A tyrosine in a helix near the target's N-terminus sits where the two chains of this antibody Fv meet, touched by side chains from both. The target is a phage tail assembly chaperone-like domain-containing protein from Gammaproteobacteria, possibly just one domain of it.

Target sequence: MIKAEYYGSKESEEYQVFLENYWGMVRQKRDELIAKTDWTQVPDVPLTESKKTEFANYRQSLRDIPQNYSHPDDIVWPDMPAEA

Starting Fv: VH: QVQLVQSGAEVKKPGASVKVSCKASGYTFTKRSYHWVRQAPGQGLEWMGRIFPGDAETHYAPRLQDRVTMTRDTSTSTVYMELSSLRSEDTAVYYCARFVFRPKKQSYWGQGTTVTVSS VL: DVVMTQSPLSLPVTLGQPASISCKSSQSLEAELGMIFLNWFQQRPGQSPRRLIYEGSKRDSGVPDRFSGSGSGTDFTLKISRVEAEDVGVYYCMQHIQLPATFGQGTRLEIK

The predicted pose of the binder on its target:
Amino acid sequence: MIKAEYYGSKESEEYQVFLENYWGMVRQKRDELIAKTDWTQVPDVPLTESKKTEFANYRQSLRDIPQNYSHPDDIVWPDMPAEA
Amino acid sequence: QVQLVQSGAEVKKPGASVKVSCKASGYTFTKRSYHWVRQAPGQGLEWMGRIFPGDAETHYAPRLQDRVTMTRDTSTSTVYMELSSLRSEDTAVYYCARFVFRPKKQSYWGQGTTVTVSS
Amino acid sequence: DVVMTQSPLSLPVTLGQPASISCKSSQSLEAELGMIFLNWFQQRPGQSPRRLIYEGSKRDSGVPDRFSGSGSGTDFTLKISRVEAEDVGVYYCMQHIQLPATFGQGTRLEIK
Repeated sequence: MIKAEYYGSKESEEYQVFLENYWGMVRQKRDELIAKTDWTQVPDVPLTESKKTEFANYRQSLRDIPQNYSHPDDIVWPDMPAEA
Repeated sequence: QVQLVQSGAEVKKPGASVKVSCKASGYTFTKRSYHWVRQAPGQGLEWMGRIFPGDAETHYAPRLQDRVTMTRDTSTSTVYMELSSLRSEDTAVYYCARFVFRPKKQSYWGQGTTVTVSS
Repeated sequence: DVVMTQSPLSLPVTLGQPASISCKSSQSLEAELGMIFLNWFQQRPGQSPRRLIYEGSKRDSGVPDRFSGSGSGTDFTLKISRVEAEDVGVYYCMQHIQLPATFGQGTRLEIK
């Protein structure tokens, strides 16, 4: 993983800008993973109510990532539920 | 508006030391890292190390770590690179540089300092 | 250390034609989320180096849009869509995913 050593310190402006960009990439991945499951939210989707709930929880876990982690390297990405 | 102005050319004998200065203009001297890169005549670029003036923390290239020292003076916004036990293969242009990773922001390089090591 | 290998080392180009420079690294320069730790530098004759591209593909301020960077993993490319006379110089790739930062050997671009 990326080390602060090149930037000198996490107090440096270089590191702060890098971290902002890194969070931007996290948000992009989150949005892509959410979008991959949009099909589970349509009214007539052929899923059990249990499966609909699993996907809704997964999507909420993804939405909560920016609030639940202070650094992108600490993120534990949730596993997408199986369709069956 | 950042400029990096380096000290003038130096001629040294083998075994001596050289200390090159790099004066930064601009607001954020203690908030940014400064890198030293050298270029032997007709050769490519070699990264030597970096210093963060906020706390004077340094990291040196392993090939040079026993001979290089980087320091700073916050009152003059100046970083220094000192190379000891000079050899003829240390003949090079020495650059200080500040890299910026913001969109649409430039990196800055000093004008270079020629160090010639000859007997 | 991460070894950076550029090709070609010499690149004669006709004015107005495209140019392409390859840079290969001995290990991946890509972090888990796809962030790339590769810069491209230009050094015109008699001048200090100037950064053109950071993060593999992002142009620095003031860099003409005829310069573009691409690539991932260990393979990276700098392209100039239409070479102009002021593009003469030596081009270097540099990695900073781990210390020491390392440069490629350089590619000399000349007008033929």

All structures and binding outcomes here are computed predictions, not assay results. Numbering runs sequentially along each chain rather than following an antibody scheme. Binder residues are marked heavy-chain or light-chain, and all others belong to the target.

The tyrosine is Tyr6. On one side of it, the heavy chain covers the Gly8 to Ser12 loop and the acidic Glu13 and Glu14. On the other, CDR-L1 lies against a helical face formed by Phe18, Tyr22, Met25 and Val26. Each variant is made from and compared with the baseline, the best design so far.

## Variant 1: heavy-chain 32, light-chain 35

Computationally, the binder carrying heavy-chain Arg32 to Tyr and light-chain Met35 to Asn binds less favorably than the baseline. Tyrosine cannot keep the arginine's salt bridge to Glu13, and asparagine is short and polar where methionine rests on Phe18, Tyr22 and Met25. Either could be costly, but the variant has no reliable pose to check.

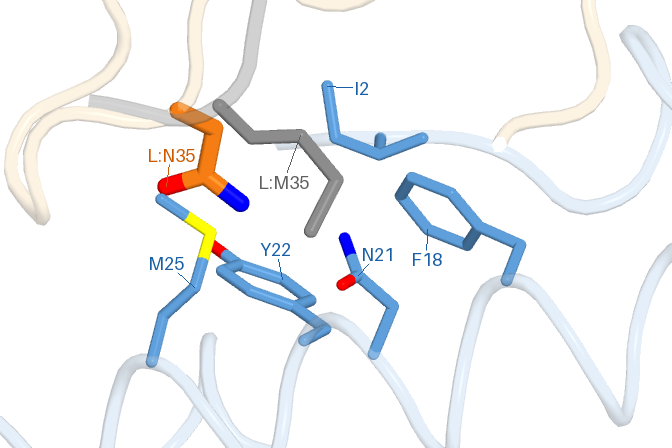
Light-chain Met35 to Asn near Phe18, Tyr22 and Met25, with the old side chain gray, the new one orange and target residues blue. In every panel, a dashed line is a polar contact in that particular model; the text follows the consensus of the predictions, so the two can differ.

## Variant 2: light-chain 35 and 55

Light-chain Met35 to Leu with light-chain Glu55 to His makes little difference to predicted binding. Leucine keeps Phe18 and Met25 but not Tyr22, while histidine hydrogen-bonds to Tyr7 in place of glutamate's bond to Asn21. Both positions keep their kind of interaction, which may explain the tie. The baseline stays.

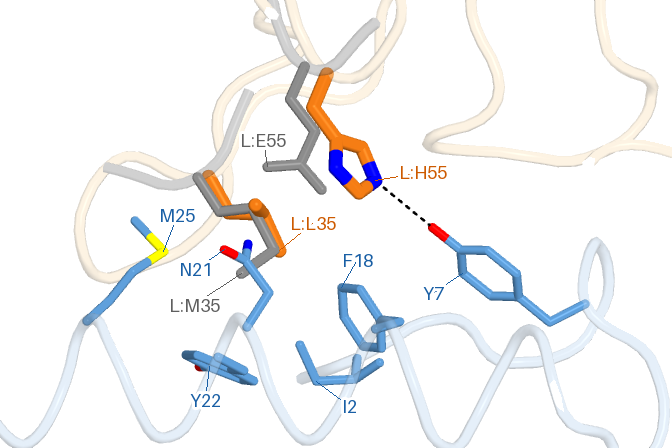
Light-chain Met35 to Leu and light-chain Glu55 to His, with Tyr7, Phe18, Asn21 and Met25.

## Variant 3: light-chain 33

Light-chain Leu33 to Trp is expected to weaken the complex. Leucine fits among Tyr22, Met25, Val26 and Lys29. The much larger indole may not fit there, though its placement is too uncertain to confirm this.

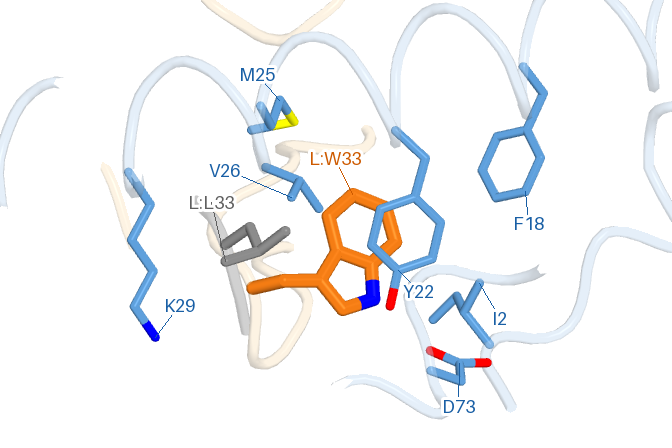
Light-chain Leu33 to Trp beside Tyr22, Met25, Val26 and Lys29.

## Variant 4: heavy-chain 101, light-chain 94

Heavy-chain Phe101 to His with light-chain Met94 to Asp is flagged as possibly neutral for predicted affinity. Phenylalanine lies against Tyr7 and Glu14, whereas histidine only grazes Tyr7, Val17 and Asn21. Aspartate drops methionine's contact with Tyr6, and heavy-chain Phe99 loses Tyr6 too. The thinner contacts do not explain the tie, and neither edit is kept.

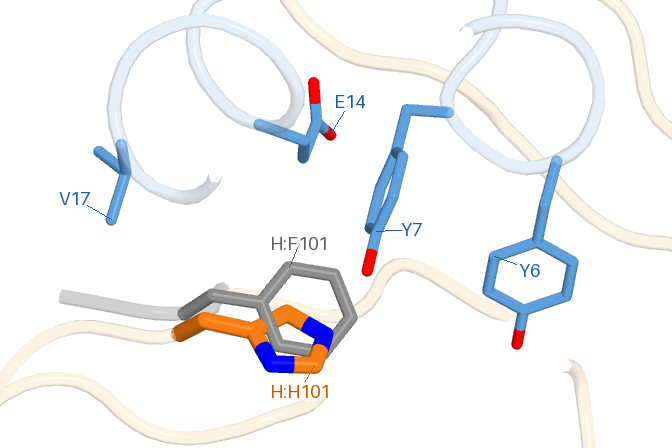
Heavy-chain Phe101 to His near Tyr7, Glu14 and Val17.

## Variant 5: light-chain 55 and 96

With light-chain Glu55 to Tyr and light-chain His96 to Tyr, computed binding is comparable to the baseline. The first edit trades a hydrogen bond to Asn21 for packing, and the second keeps a ring against Tyr6. Heavy-chain Arg102 gains a salt bridge to Glu20 without evident net benefit, and the baseline stays.

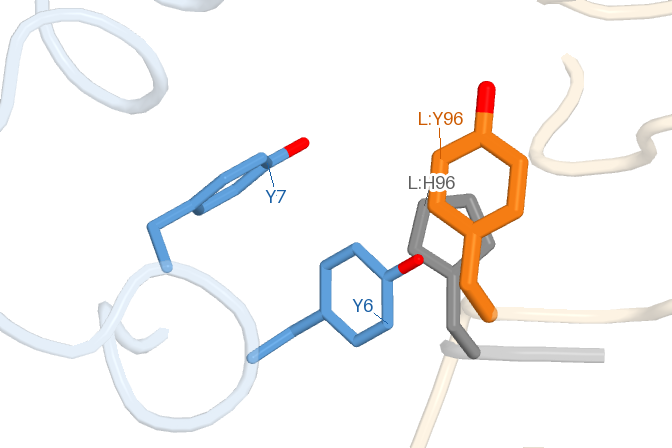
Light-chain His96 to Tyr beside Tyr6 and Tyr7.

## Variant 6: heavy-chain 52

Heavy-chain Phe52 to Thr is predicted to make the Fv bind far better. Phenylalanine simply leans on Gly8, Ser9 and Ser12. Threonine hydrogen-bonds to the Ser9 backbone and fits against Ser9, Glu11 and Ser12. Heavy-chain Asp55 also gains a hydrogen bond to Ser9, despite coming close to the like-charged Glu11.

A small polar side chain probably lets CDR-H2 settle against this polar loop and satisfy its exposed backbone. This variant becomes the baseline.

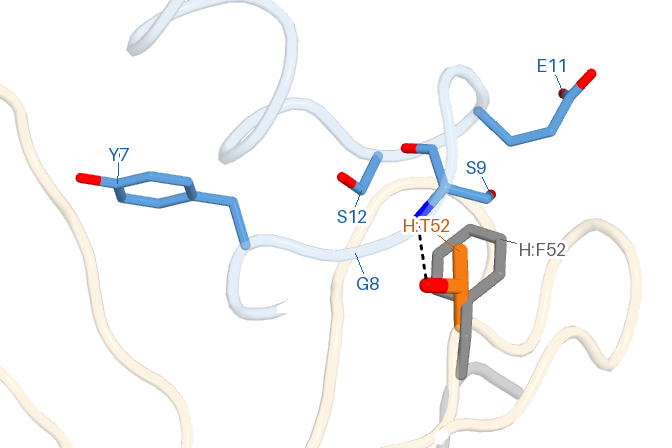
Heavy-chain Phe52 to Thr with Gly8, Ser9, Glu11 and Ser12.

## Variant 7: heavy-chain 55, light-chain 94

Heavy-chain Asp55 to Gln with light-chain Met94 to Trp is expected to weaken the complex greatly. No dependable pose emerges. Glutamine may disturb aspartate's bond to Ser9, or tryptophan may crowd Tyr6 where methionine fits, and the two effects cannot be separated.

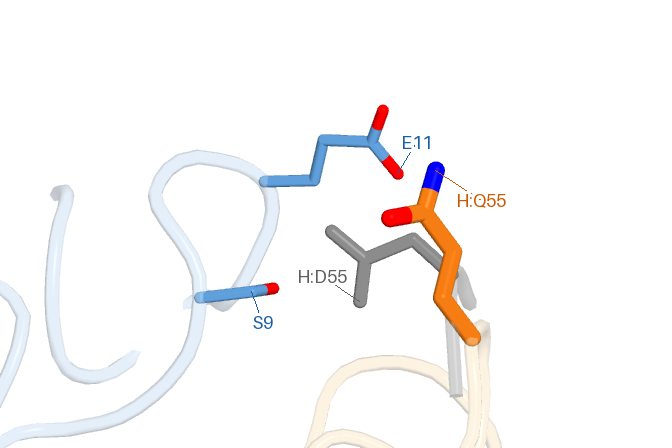
Heavy-chain Asp55 to Gln beside Ser9 and Glu11.

## Variant 8: heavy-chain 50 and 52

Heavy-chain Arg50 to Trp with heavy-chain Thr52 to Lys is flagged for a large loss of predicted affinity. In the baseline, arginine hydrogen-bonds to the backbone of Glu5 and threonine to that of Ser9. Such bonds need precise reach, which the replacements plausibly lack, although neither can be placed with confidence.

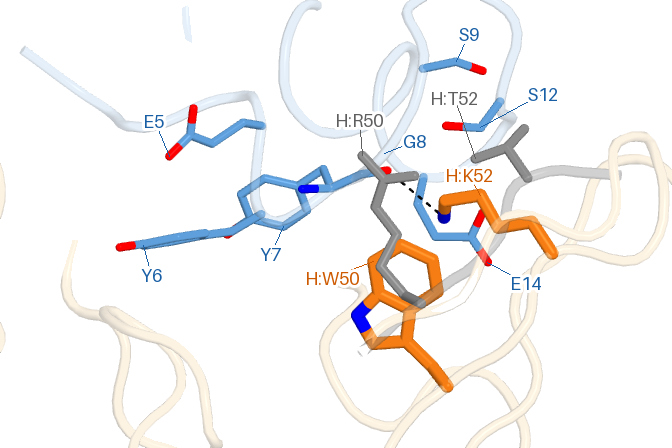
Heavy-chain Arg50 to Trp and heavy-chain Thr52 to Lys, with Glu5, Gly8, Ser9 and Ser12.

## Variant 9: light-chain 99

Computationally, the binder carrying light-chain Leu99 to Asp binds far less favorably than the baseline. Leucine covers Glu5 and Tyr6. The new pose is uncertain, but aspartate would remove nonpolar surface from the tyrosine and put negative charge near the glutamate.

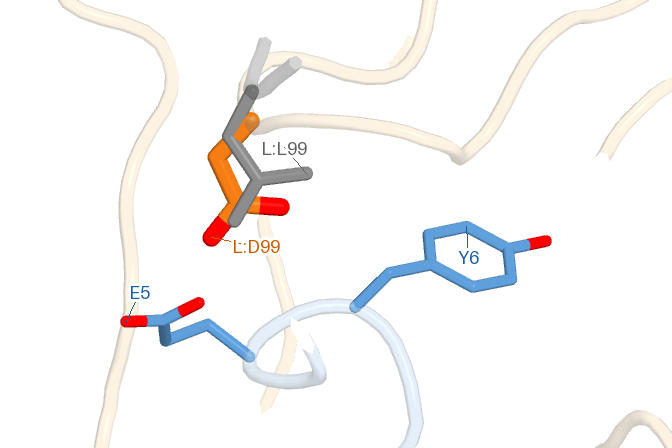
Light-chain Leu99 to Asp near Glu5 and Tyr6, with the variant laid onto the earlier design's pose.

## Variant 10: heavy-chain 32 and 35

Heavy-chain Arg32 to Tyr with heavy-chain His35 to Thr makes modelled binding far worse. Tyrosine touches Glu13 and Glu14 but gives up the Glu13 salt bridge. Threonine replaces neither histidine's packing against Tyr6 nor its hydrogen bond to that residue's backbone. Heavy-chain Thr52 also loses Glu11 and Ser12. As in variant 1, a second edit obscures the arginine's share.

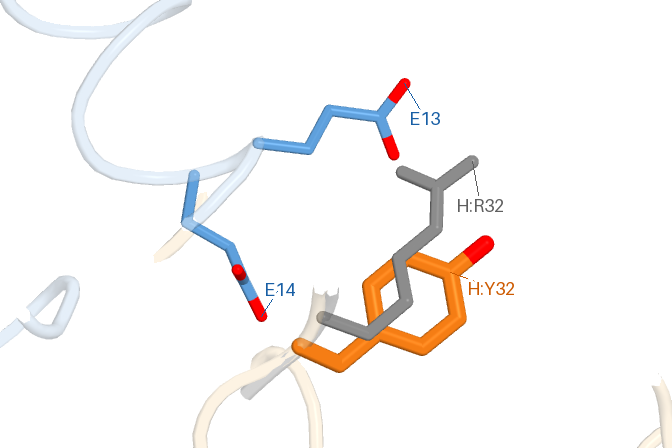
Heavy-chain Arg32 to Tyr beside Glu13 and Glu14.

## Variant 11: heavy-chain 99, light-chain 33

Heavy-chain Phe99 to Pro with light-chain Leu33 to Val is expected to strengthen the complex. Proline keeps the contact with Tyr6. Valine holds Tyr22, Met25 and Val26 but releases Lys29, and light-chain Glu32 now forms a salt bridge with that lysine and touches Trp77. Heavy-chain Ser33 loses its bond to the Tyr7 backbone.

The shorter valine may make room for the salt bridge, but neither edit is tested alone. Both enter the baseline.

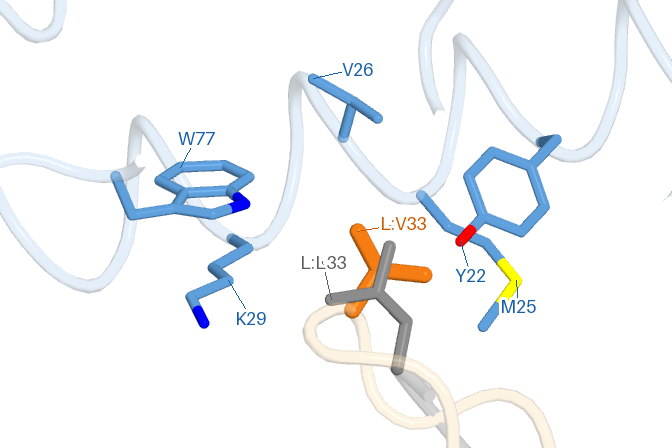
Light-chain Leu33 to Val with Tyr22, Met25, Val26, Lys29 and Trp77.

## Variant 12: heavy-chain 99

Heavy-chain Pro99 to Leu is flagged as making little change to predicted affinity. Leucine only brushes Tyr6 and Tyr7, while heavy-chain Ser33 regains its bond to the Tyr7 backbone, perhaps offsetting the looser packing. Proline stays, though it does not appear essential.

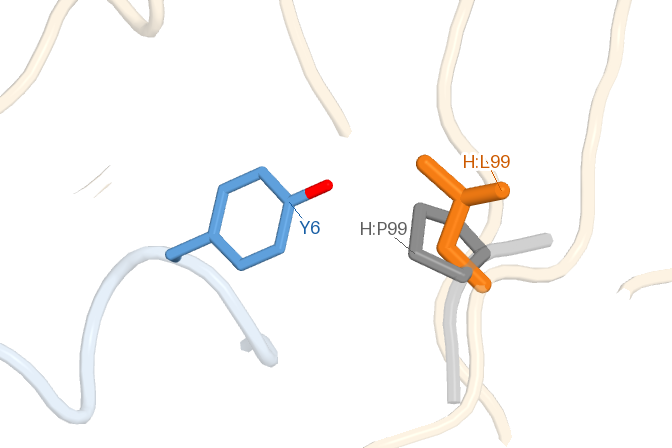
Heavy-chain Pro99 to Leu beside Tyr6.

## Variant 13: heavy-chain 100, light-chain 99

With heavy-chain Val100 to Ala and light-chain Leu99 to Ile, computed binding is less favorable than the baseline. Alanine keeps little of valine's contact with Glu14. Isoleucine, which branches closer to the backbone than leucine, loses Glu5 and scarcely reaches Tyr6. New contacts elsewhere, including heavy-chain Trp47 against Tyr6, apparently do not compensate.

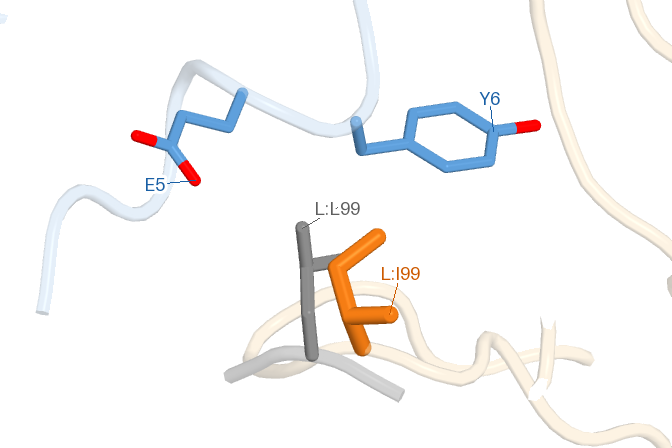
Light-chain Leu99 to Ile beside Glu5 and Tyr6.

## Variant 14: heavy-chain 102

Heavy-chain Arg102 to Leu is predicted to make the Fv bind worse. Arginine's hydrogen bond to Asn21 gives way to nonpolar contact with Val17. A long, positive hydrogen-bond donor probably suits this acidic helix better.

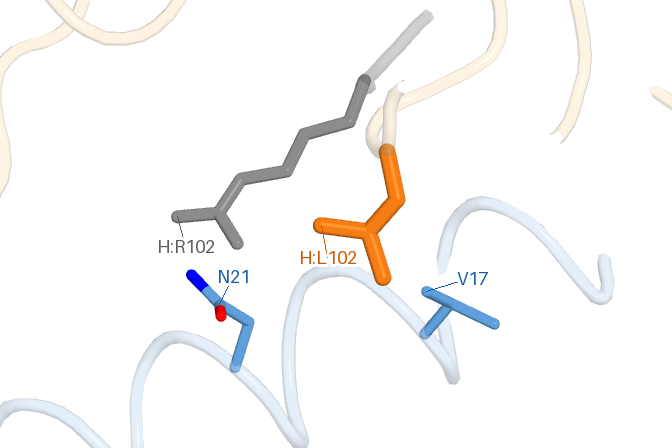
Heavy-chain Arg102 to Leu near Val17 and Asn21.

## Variant 15: heavy-chain 55, light-chain 33

Heavy-chain Asp55 to Lys with light-chain Val33 to Ala is expected to weaken the complex. Lysine looks like a natural partner for Glu11, yet it bonds to it through backbone without forming a salt bridge, and the Ser9 hydrogen bond disappears. Alanine trades Tyr22 for Lys29, while light-chain Glu32 loses Lys29 and Trp77. Either site could be responsible.

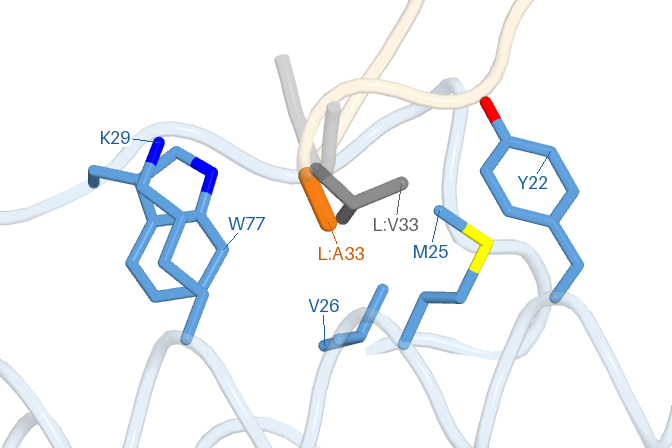
Light-chain Val33 to Ala with Tyr22, Met25, Val26 and Lys29.

## Variant 16: light-chain 35

Light-chain Met35 to Ile is flagged as possibly neutral for modelled affinity. Isoleucine keeps Phe18 and Met25 and adds Tyr22, but light-chain Ala31 and light-chain Phe37 both lose that tyrosine. Packing seems merely redistributed, and the baseline stays.

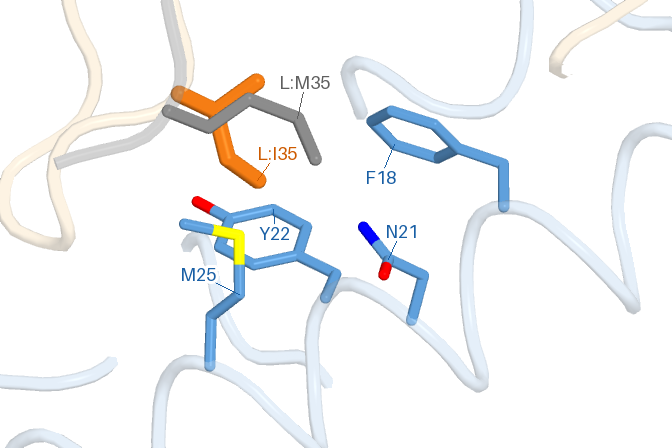
Light-chain Met35 to Ile beside Phe18, Tyr22 and Met25.

## Variant 17: light-chain 31 and 35

Computationally, the binder carrying light-chain Ala31 to Asp and light-chain Met35 to Phe binds more favorably than the baseline. Where alanine only touches Tyr22, aspartate adds a hydrogen bond to it and a salt bridge to Lys3. Light-chain Glu32 also turns to Lys3, leaving Lys29 and Trp77. Phenylalanine covers Phe18 and Met25 as methionine does.

The new polar bonds are a plausible cause, though the ring may contribute too. Both edits enter the baseline.

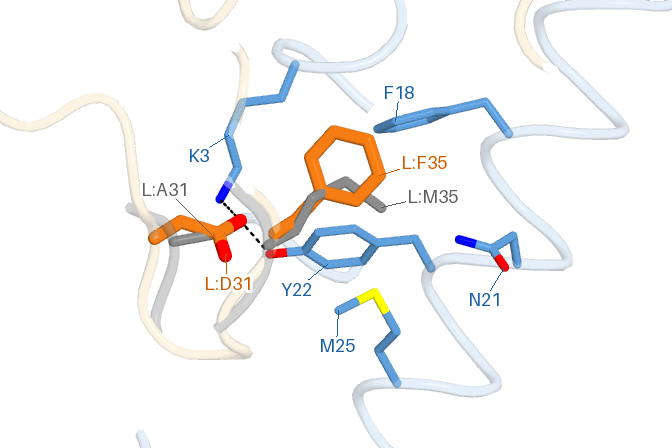
Light-chain Ala31 to Asp and light-chain Met35 to Phe, with Lys3, Phe18, Tyr22 and Met25.

## Variant 18: light-chain 99

On this baseline, light-chain Leu99 to Asp makes predicted binding worse. Aspartate finds no lasting contact where leucine covers Glu5 and Tyr6, and heavy-chain Lys31 shifts from Glu11 and Glu13 to Ser12. The penalty is smaller than in variant 9, but again suggests that an acid is poorly suited here.

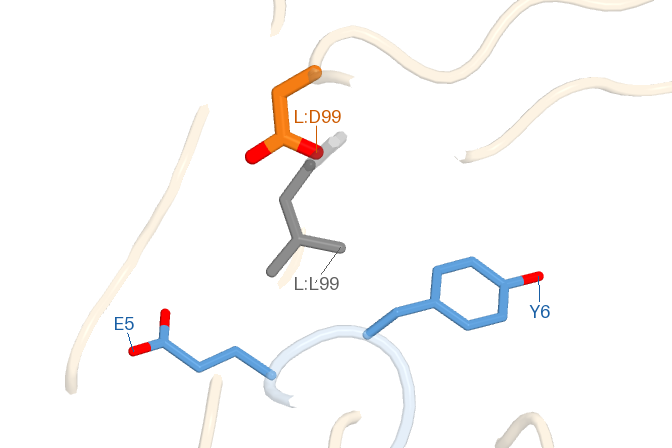
Light-chain Leu99 to Asp beside Glu5 and Tyr6.

## The resulting design

Variant 17 ranks best overall, with a confidently modelled interface and far better predicted binding than the start. It carries the heavy-chain edits Phe52 to Thr and Phe99 to Pro, and the light-chain edits Ala31 to Asp, Leu33 to Val and Met35 to Phe.

Final Fv: VH: QVQLVQSGAEVKKPGASVKVSCKASGYTFTKRSYHWVRQAPGQGLEWMGRITPGDAETHYAPRLQDRVTMTRDTSTSTVYMELSSLRSEDTAVYYCARPVFRPKKQSYWGQGTTVTVSS VL: DVVMTQSPLSLPVTLGQPASISCKSSQSLEDEVGFIFLNWFQQRPGQSPRRLIYEGSKRDSGVPDRFSGSGSGTDFTLKISRVEAEDVGVYYCMQHIQLPATFGQGTRLEIK

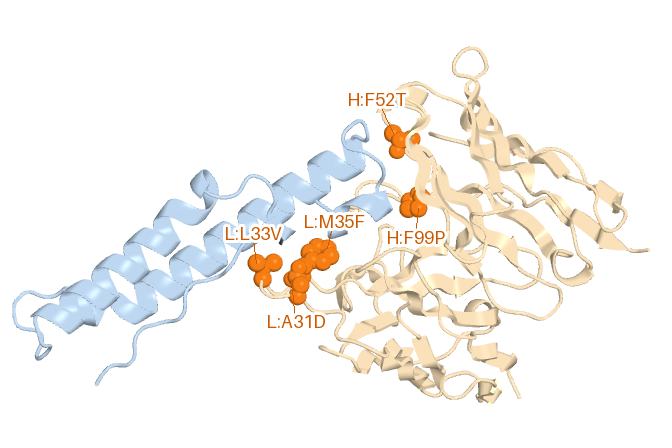
The whole final complex, with the target pale blue, the binder pale orange and side chains that differ from the start as orange spheres.

## What the target wants

At the Gly8 to Ser12 loop, the predictions favor short hydrogen-bonding side chains. Heavy-chain Thr52 is the only gain traced to a single edit, and heavy-chain Asp55 joins it in holding Ser9. Around Glu5 and Tyr6, they favor keeping light-chain Leu99 for packing, along with heavy-chain His35 and heavy-chain Arg50 for backbone hydrogen bonds, though those two are tested only in paired edits.

Along the helical face, the predictions favor a modest hydrophobic residue such as valine at light-chain 33, a hydrophobic one at light-chain 35, where several shapes are tolerated, and arginine over leucine at heavy-chain 102. The best design also offers Lys3 acidic partners at light-chain 31 and 32.

The clearest things to avoid are aspartate at light-chain 99, tryptophan at light-chain 33 and phenylalanine at heavy-chain 52. Paired edits that replace the hydrogen-bonding residues at heavy-chain 35, 50, 52 or 55 are also predicted to weaken binding.